# A helical minibinder against a Vibrio DUF3316 domain-containing protein

Target, a DUF3316 domain-containing protein from Vibrio (possibly one domain of it): MKKALVILTTMSLSAGAFAAVNTAEKETTIATDAYQSQQQAYDAGFKLVDQLNQLPAEKLAQELNIFDAQIATESLKVTDAEVKVEPFAPKEGQIQYRALVDVDYQYTMRGGQS

Starting binder, 82 residues: SEFEELARRLRRYLREGRLEDAIREAEAAKARETSPEVRKRAQDLIEWLEELIEQPGRYTPREKEQKLEYFLKFARAALAAQ

Predicted starting complex, target first:
Amino acid sequence: MKKALVILTTMSLSAGAFAAVNTAEKETTIATDAYQSQQQAYDAGFKLVDQLNQLPAEKLAQELNIFDAQIATESLKVTDAEVKVEPFAPKEGQIQYRALVDVDYQYTMRGGQS
Amino acid sequence: SEFEELARRLRRYLREGRLEDAIREAEAAKARETSPEVRKRAQDLIEWLEELIEQPGRYTPREKEQKLEYFLKFARAALAAQ
């Protein structure tokens, strides 16, 4: 699943077209809301992945908490996403579940383009 | 600095759940700025605060604090660049 997702995202570019660009490759984790079951948390996590893949670039940058003054925002894309679910107990006897979405992304920086 | 005093008030309003006060402060700050980039960063913060009112359970307290700091970093950078 992870490897198939990575293969899909890395096939989009010609190496010759990107000589002389500065590319940042980064990772972050986004948590979903809490749910009463693991399946609900997985469903929410994959729904979040779908949303990240559909967001306009500026909203995607905000969602990923990207702070880079040199970002060429329209170059931002998600290259991989993995959903994990973890249990936690906000109160004694109350087990809930939350998805953690590990997102790999990349973008170019303006300093690499004149 | 005036920006850092504003940031401290916004953090307090967020912790206290005074989202309308936070929005009023951010709108007043935006109105005092002429730089399009600074105004944009203030507007981004305002829109996020409005989202908090409409969806109060979307973010945990820690996530709210992290998001506020994210938007403040951009506003600070935009102010420094003008």

The site centers on a target helix bearing Glu58, Lys59, Gln62 and Glu63, and the following loop of Asn65, Ile66 and Phe67. The binder's helix 3 faces the charged residues, its helix 4 lies against Gln62 and the loop, and the connection between these helices passes near target Ala31 and Asp33. All structures and outcomes here are model predictions, and none comes from an experiment. Substitutions always refer to the binder.

## Helix 4 and the surrounding charges

The first variant combines K67I, F74Y and A77Y in helix 4. Binder Lys67 hydrogen-bonds to target Asn65 and the Gln62 backbone, Phe74 packs against target Ile66 and Phe67, and Ala77 grazes Phe67. The variant is inferior to the starting design by the score, and the model cannot place it confidently. Isoleucine cannot make lysine's side-chain hydrogen bonds and two tyrosines may crowd Phe67, but these effects cannot be separated.

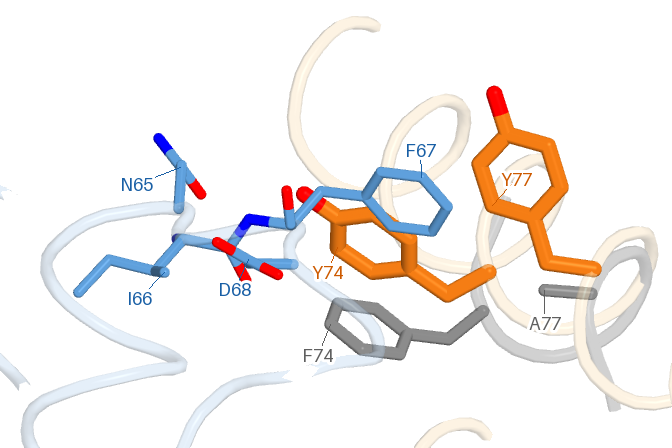
F74Y and A77Y laid onto the earlier pose near target Asn65, Ile66, Phe67 and Asp68, with old side chains gray, new ones orange and target residues blue. Dashes in these pictures mark polar contacts in a single prediction; the description keeps to bonds found in a majority of the models.

Next come G57Y, E63F and K73W. Binder Gly57 and Glu63 only brush target Asp33 and Ala31, respectively, while Lys73 lies against target Phe67. By the score, this too is inferior to the start. Its pose is uncertain, perhaps because at least one of the new rings does not fit.

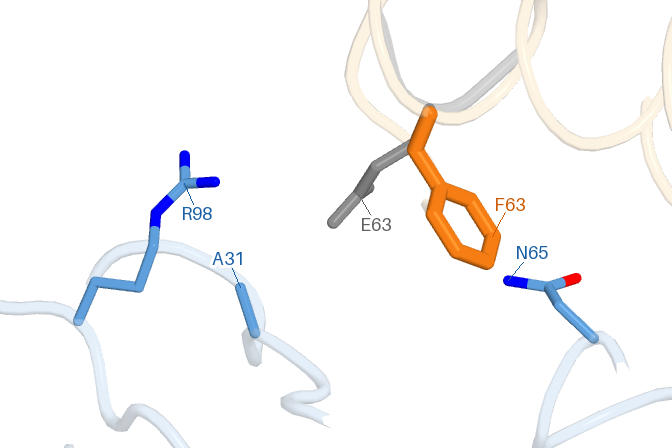
E63F laid onto the earlier pose, with target Ala31, Asn65 and Arg98.

K40R, E47S and R58Q alter salt bridges: binder Lys40 pairs with target Glu58, Glu47 with target Lys59, and Arg58 with target Glu63. The result is inferior to the start and has no reliable pose. Arginine keeps the charge at 40, so neutralizing the other two positions is the likelier cost.

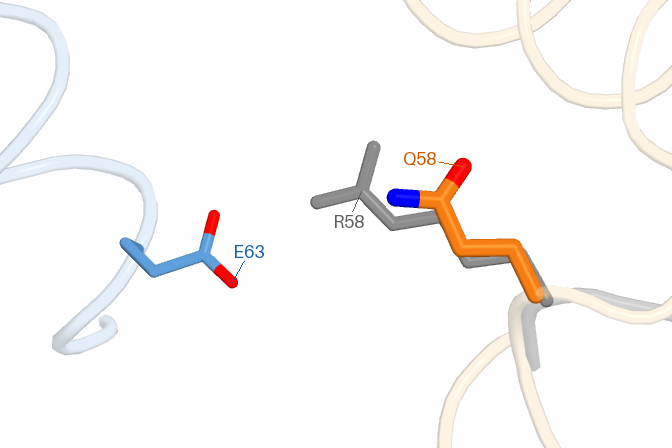
R58Q laid onto the earlier pose, with target Glu63.

## Around target Gln62 and Phe67

F71Y adds a hydroxyl to a binder ring that packs against target Gln62. This variant is far superior by the score and becomes the best design so far. Tyr71 keeps the packing, but the pose shifts. Binder Arg41 gains a salt bridge to target Glu58, and Asp44 gains one to target Lys59 plus a hydrogen bond to Gln62, while Phe74 leaves target Ile66. A ring with a polar tip plausibly suits glutamine's amide, though the benefit may come largely through the new seating.

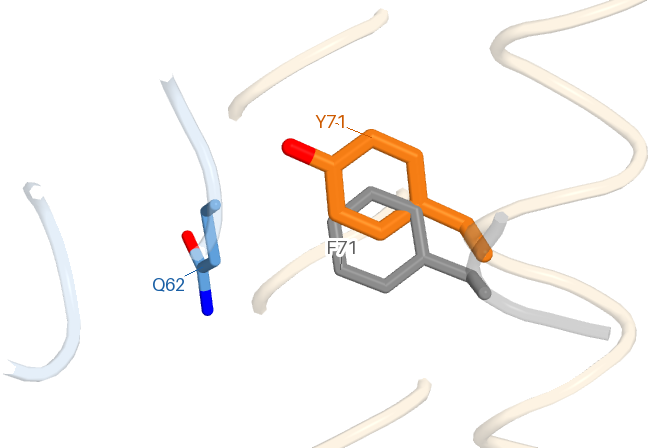
F71Y beside target Gln62.

On this background, E47Q neutralizes the binder's partner for target Lys59, and F74L trims a side chain resting on target Phe67. The pair proves superior by the score, and both substitutions are carried forward. Gln47 hardly reaches Lys59, while Leu74 still packs on Phe67, now joined by binder Ala77. Binder Tyr71 gains a hydrogen bond to target Gln62, and Lys67 trades its packing on Asn65 for a hydrogen bond to the target's Glu63 backbone. Leucine may let helix 4 settle closer, although neither substitution is tested alone.

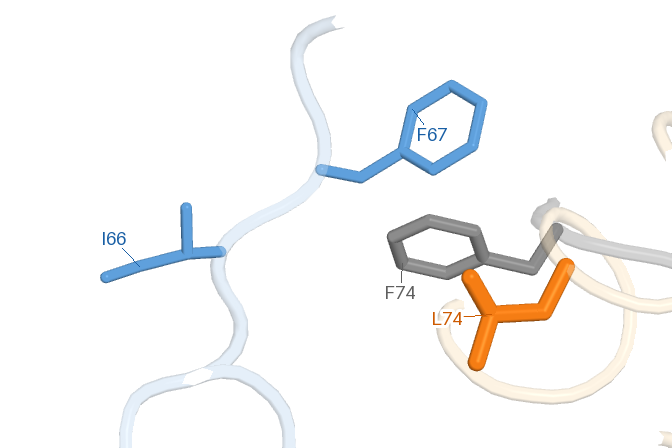
F74L with target Ile66 and Phe67.

## The connecting loop and the Phe67 patch

The backbone of binder Gly57 now hydrogen-bonds to target Asp33 and Arg98, and Ala77 packs on target Phe67. Introducing G57P and A77L gives a design far inferior by the score to the best so far, with no dependable pose. Proline restricts the backbone and lacks an amide hydrogen, which could disturb the loop's bonds; leucine may also be too large at 77.

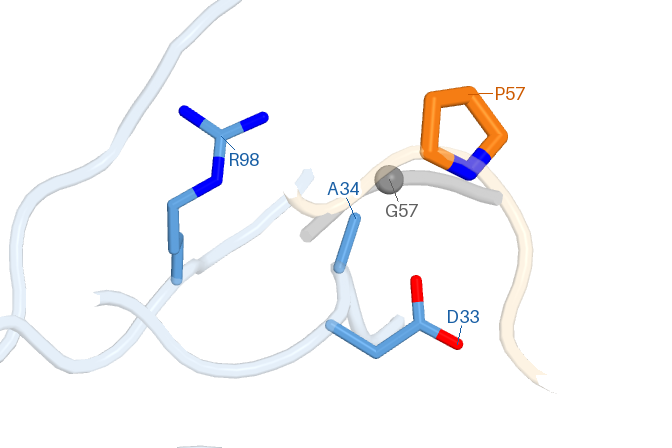
G57P laid onto the earlier pose, with target Asp33, Ala34 and Arg98.

Another variant changes the same two residues, with G57E and A77F, and adds E54R where the binder just brushes target Asp33. It is far inferior by the score and cannot be placed with confidence. Glu57 would bring a negative charge close to Asp33, and a ring at 77 could crowd the target's Phe67.

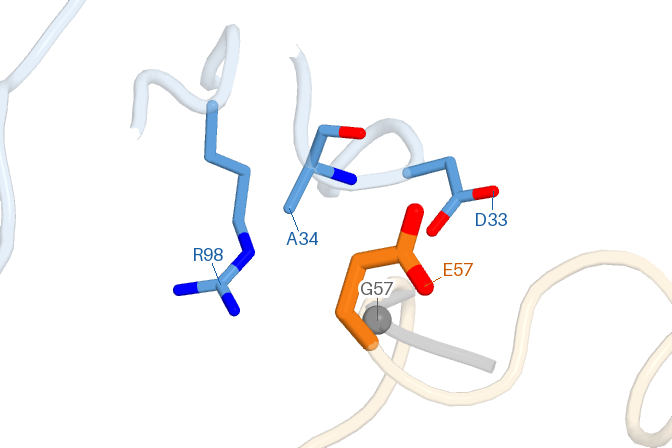
G57E laid onto the earlier pose, with target Asp33, Ala34 and Arg98.

K73Q alone replaces the binder lysine lying against target Phe67. The score marks it as far inferior, and the pose becomes uncertain. Lysine offers an aromatic ring both a long hydrocarbon stem and a positive charge, and the shorter, neutral glutamine probably supplies too little of one or both.

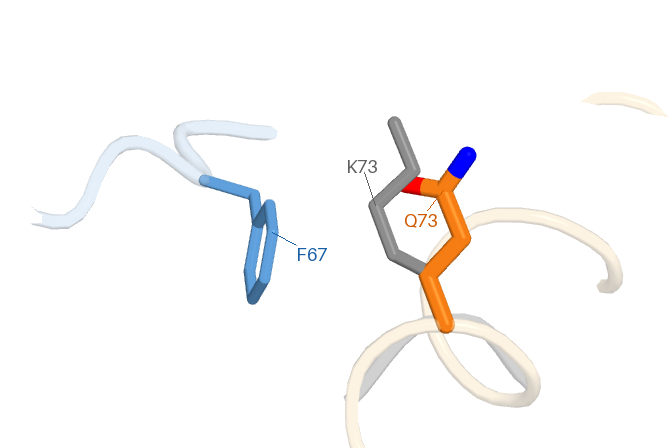
K73Q laid onto the earlier pose, with target Phe67.

R41N, E54N and R58M are made together. Binder Arg41 pairs with target Glu58, and Glu54 grazes Asp33. Binder Arg58 hydrogen-bonds to the target's Ala31 backbone, packs on Thr32 and pairs with Glu63. This combination is far inferior by the score, without a credible pose. Methionine retains much of arginine's reach but none of its charge, and losing both arginines likely weakens attraction to the acidic residues opposite.

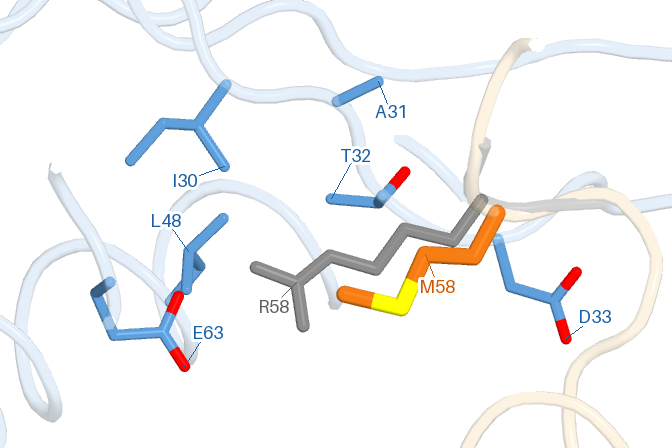
R58M laid onto the earlier pose, with target Ile30, Ala31, Thr32, Asp33, Leu48 and Glu63.

E54D shortens the binder glutamate near target Asp33, and K73L replaces the lysine on target Phe67. Again the design is far inferior by the score, and its placement is unresolved. Hydrophobicity alone may be insufficient at 73, although Asp54 could equally be responsible.

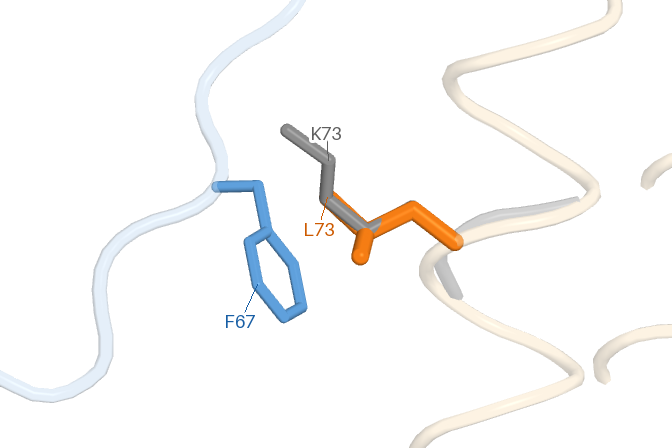
K73L laid onto the earlier pose, with target Phe67.

## The target helix and the Asp33 loop

D44G and K67Y change residues facing the target helix. Binder Asp44 pairs with Lys59 and both packs on and hydrogen-bonds to Gln62, but sits near the like charge of Glu58. Binder Lys67 bonds to Asn65 and the backbone of target Gln62 and Glu63. The variant is far inferior by the score and yields no trustworthy pose. Glycine removes the side chain and tends to loosen a helix, while tyrosine is unlikely to reproduce lysine's bonds.

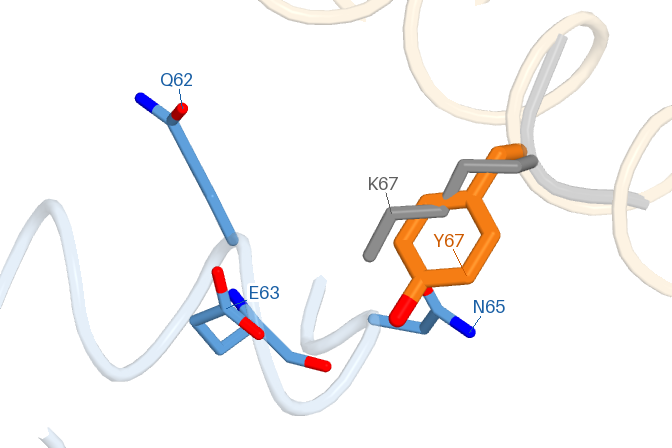
K67Y laid onto the earlier pose, with target Gln62, Glu63 and Asn65.

The following variant carries Q55N, R58W and K67H. Binder Gln55 packs on target Asp33, Arg58 links target Ala31 and Thr32 with Glu63, and Lys67 bonds to the end of the target helix. Far inferior by the score, it also lacks a well-defined pose. Tryptophan cannot form a salt bridge, and histidine is shorter than lysine and mostly uncharged, so several polar contacts are probably lost at once.

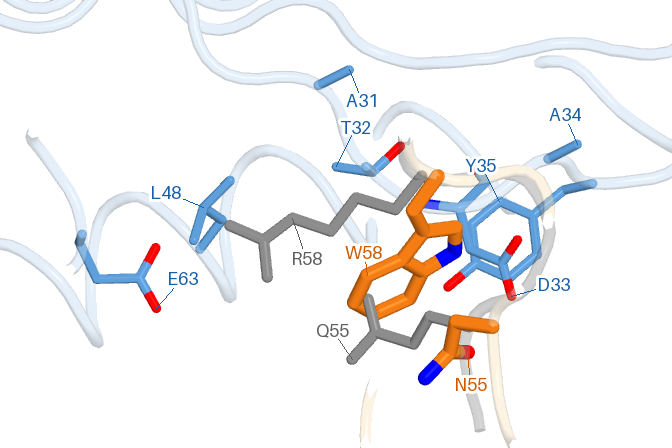
R58W and Q55N laid onto the earlier pose, with target Ala31, Thr32, Asp33, Ala34, Tyr35, Leu48 and Glu63.

D44E and R58K preserve the charges that pair with target Lys59 and Glu63, respectively. The outcome is far inferior by the score, with no confident placement. Geometry may matter as well as charge: lysine lacks arginine's broad hydrogen-bonding tip, and a longer acid at 44 could approach target Glu58 more closely.

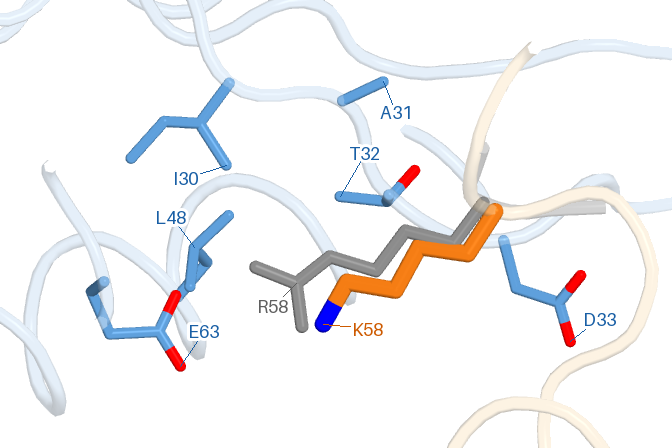
R58K laid onto the earlier pose, with target Ile30, Ala31, Thr32, Asp33, Leu48 and Glu63.

D44W, G57F and K64R follow. Binder Asp44 contacts target Lys59 and Gln62 close to Glu58, Gly57 bonds through its backbone to target Asp33 and Arg98, and Lys64 makes no steady contact. This variant is superior by the score and becomes the best design so far, with all three substitutions retained.

Trp44 packs on target Glu58 and Gln62. Phe57 keeps the backbone bond to Asp33, though not to Arg98, and packs on target Ala34 and Phe88, while Arg64 still has no steady partner. Binder Arg41 loses its salt bridge, and Lys67 regains its packing on Asn65 while releasing the target's Glu63 backbone. Added nonpolar contact and relief of repulsion at 44 plausibly outweigh the lost polar bonds, but the credit cannot be divided.

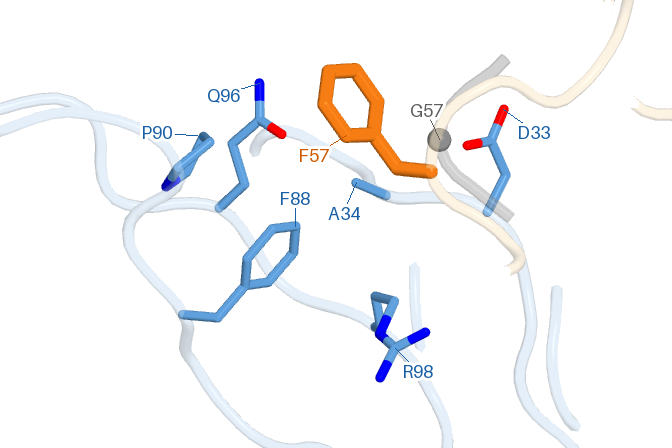
G57F with target Asp33, Ala34, Phe88, Pro90, Gln96 and Arg98.

K67E reverses the charge of the binder lysine that bonds to target Asn65 and the Gln62 backbone. By the score it is far inferior to the new best, and no convincing pose emerges. Glutamate cannot donate a hydrogen bond to a backbone carbonyl, and its charge is poorly suited to the negative end of a helix. The site appears to need a long, positive donor, which also fits the results with isoleucine, tyrosine and histidine.

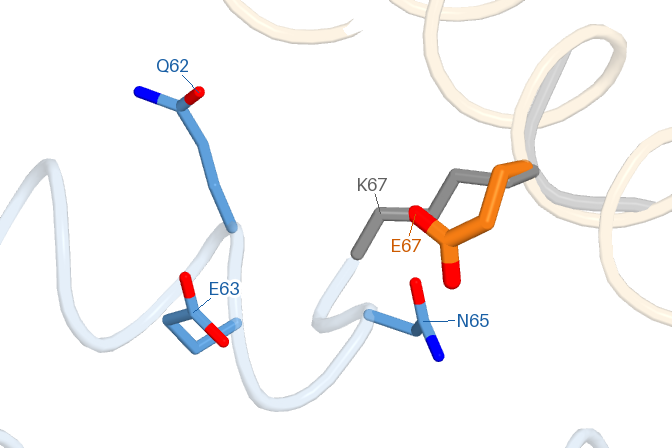
K67E laid onto the earlier pose, with target Gln62, Glu63 and Asn65.

## The aromatic contacts and their neighbors

W44T replaces the binder ring covering target Glu58 and Gln62. It comes with T60E and R62F, at residues that only skim target Arg98 and Val6, respectively. The design is far inferior by the score, and its pose is in doubt. Threonine probably covers too little surface, though the other substitutions may contribute.

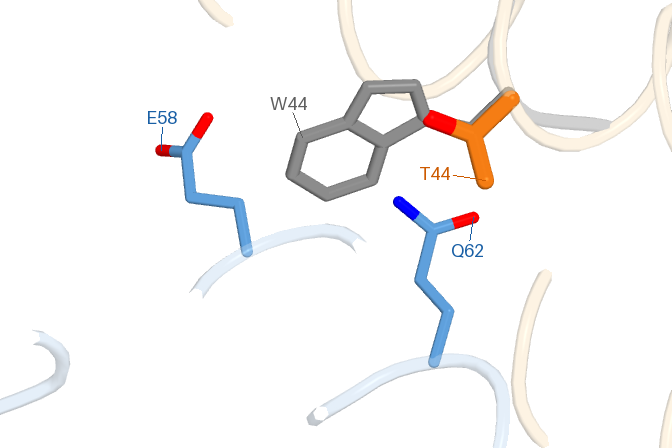
W44T laid onto the earlier pose, with target Glu58 and Gln62.

E54M changes only the helix 3 glutamate that grazes target Asp33. The score finds it far inferior, and the model loses confidence in the pose. So slight a contact does not explain this result. It does mean that position 54 could have contributed to each earlier loss in which it was changed.

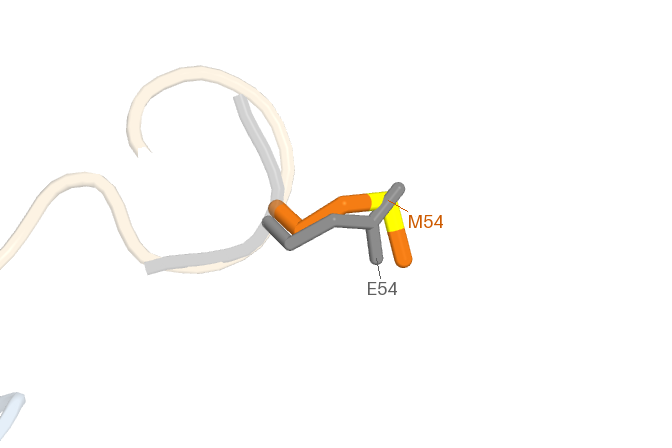
E54M laid onto the earlier pose, with no target residue close enough to be drawn.

W44Y, R58Y and Y59F are then combined. Binder Trp44 packs on target Glu58 and Gln62, and Tyr59 barely reaches Arg98. Binder Arg58 holds target Ala31, Thr32 and Glu63 and bonds through its backbone to Arg98. This variant ranks as far inferior by the score, again without a secure pose. Losing the arginine's salt bridge is a likely cause, though the smaller ring at 44 may matter too.

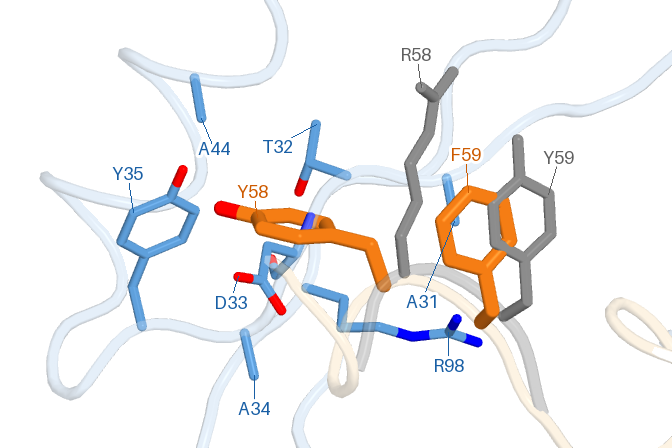
R58Y and Y59F laid onto the earlier pose, with target Ala31, Thr32, Asp33, Ala34, Tyr35, Ala44 and Arg98.

F57Y adds a hydroxyl to the binder ring on target Ala34 and Phe88, while Y71S removes the ring that packs on and hydrogen-bonds to target Gln62. The pair is far inferior by the score. Tyr57 keeps the contacts of Phe57 and adds target Pro90, binder Trp44 gains packing on Lys59, and Arg58 gains packing on Ala31. Ser71, however, makes no steady contact. The loss at Gln62 is the likelier cause, suggesting that a hydroxyl at 71 needs the ring's reach and surface.

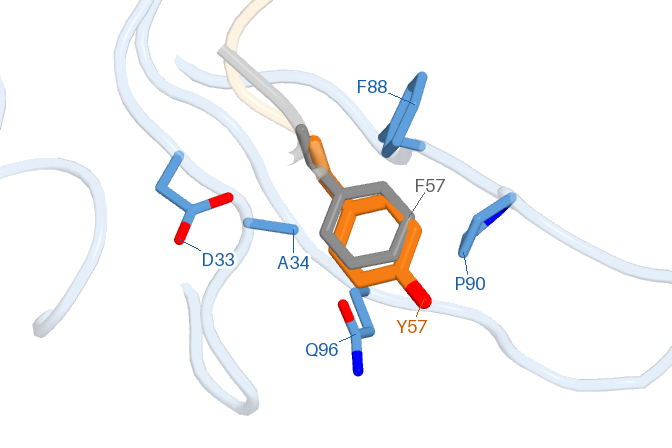
F57Y with target Asp33, Ala34, Phe88, Pro90 and Gln96.

## What the target wants from a binder

The best design overall carries D44W, E47Q, G57F, K64R, F71Y and F74L. It is far superior to the start by the score, and its interface is predicted with confidence.

Its sequence is: SEFEELARRLRRYLREGRLEDAIREAEAAKARETSPEVRKRAQWLIQWLEELIEQPFRYTPREREQKLEYYLKLARAALAAQ

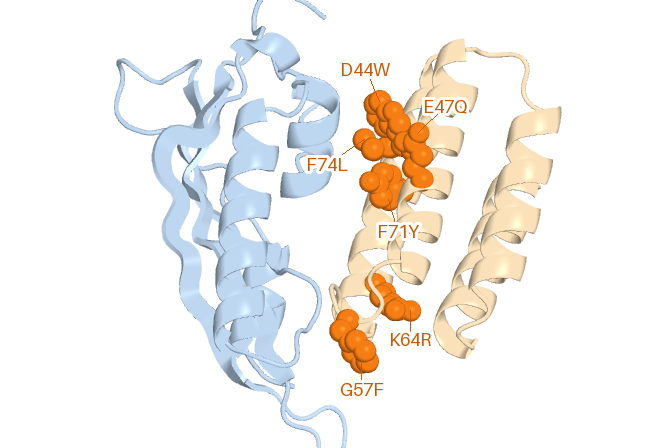
The whole final complex, with the target pale blue, the binder pale orange and side chains that differ from the start as orange spheres.

The predictions favor aromatic side chains around target Gln62. Binder Tyr71 has the clearest support, and it is flanked by Trp44 and by Tyr70, which also bonds to the target's Ile66 backbone. At target Phe67, they favor the long, charged Lys73 alongside Leu74 and a small Ala77. Binder Phe57 extends the packing to target Ala34 and Phe88, although its benefit, like those of Trp44 and Leu74, is seen only in combination.

The favored polar anchors are positive. Binder Lys67 bonds to target Asn65 and the Gln62 backbone, Arg58 joins the target's Ala31 backbone to Glu63, and Lys40 pairs with target Glu58. At the edge, binder Glu63 pairs with target Arg98, and Gln66 bonds to target Thr9.

Single substitutions argue against an acid at 67, glutamine at 73 and, for reasons the contacts leave open, methionine at 54. Combined variants argue more tentatively against replacing Arg58, enlarging Ala77, shrinking Trp44 or Tyr71, and placing proline or glutamate at 57.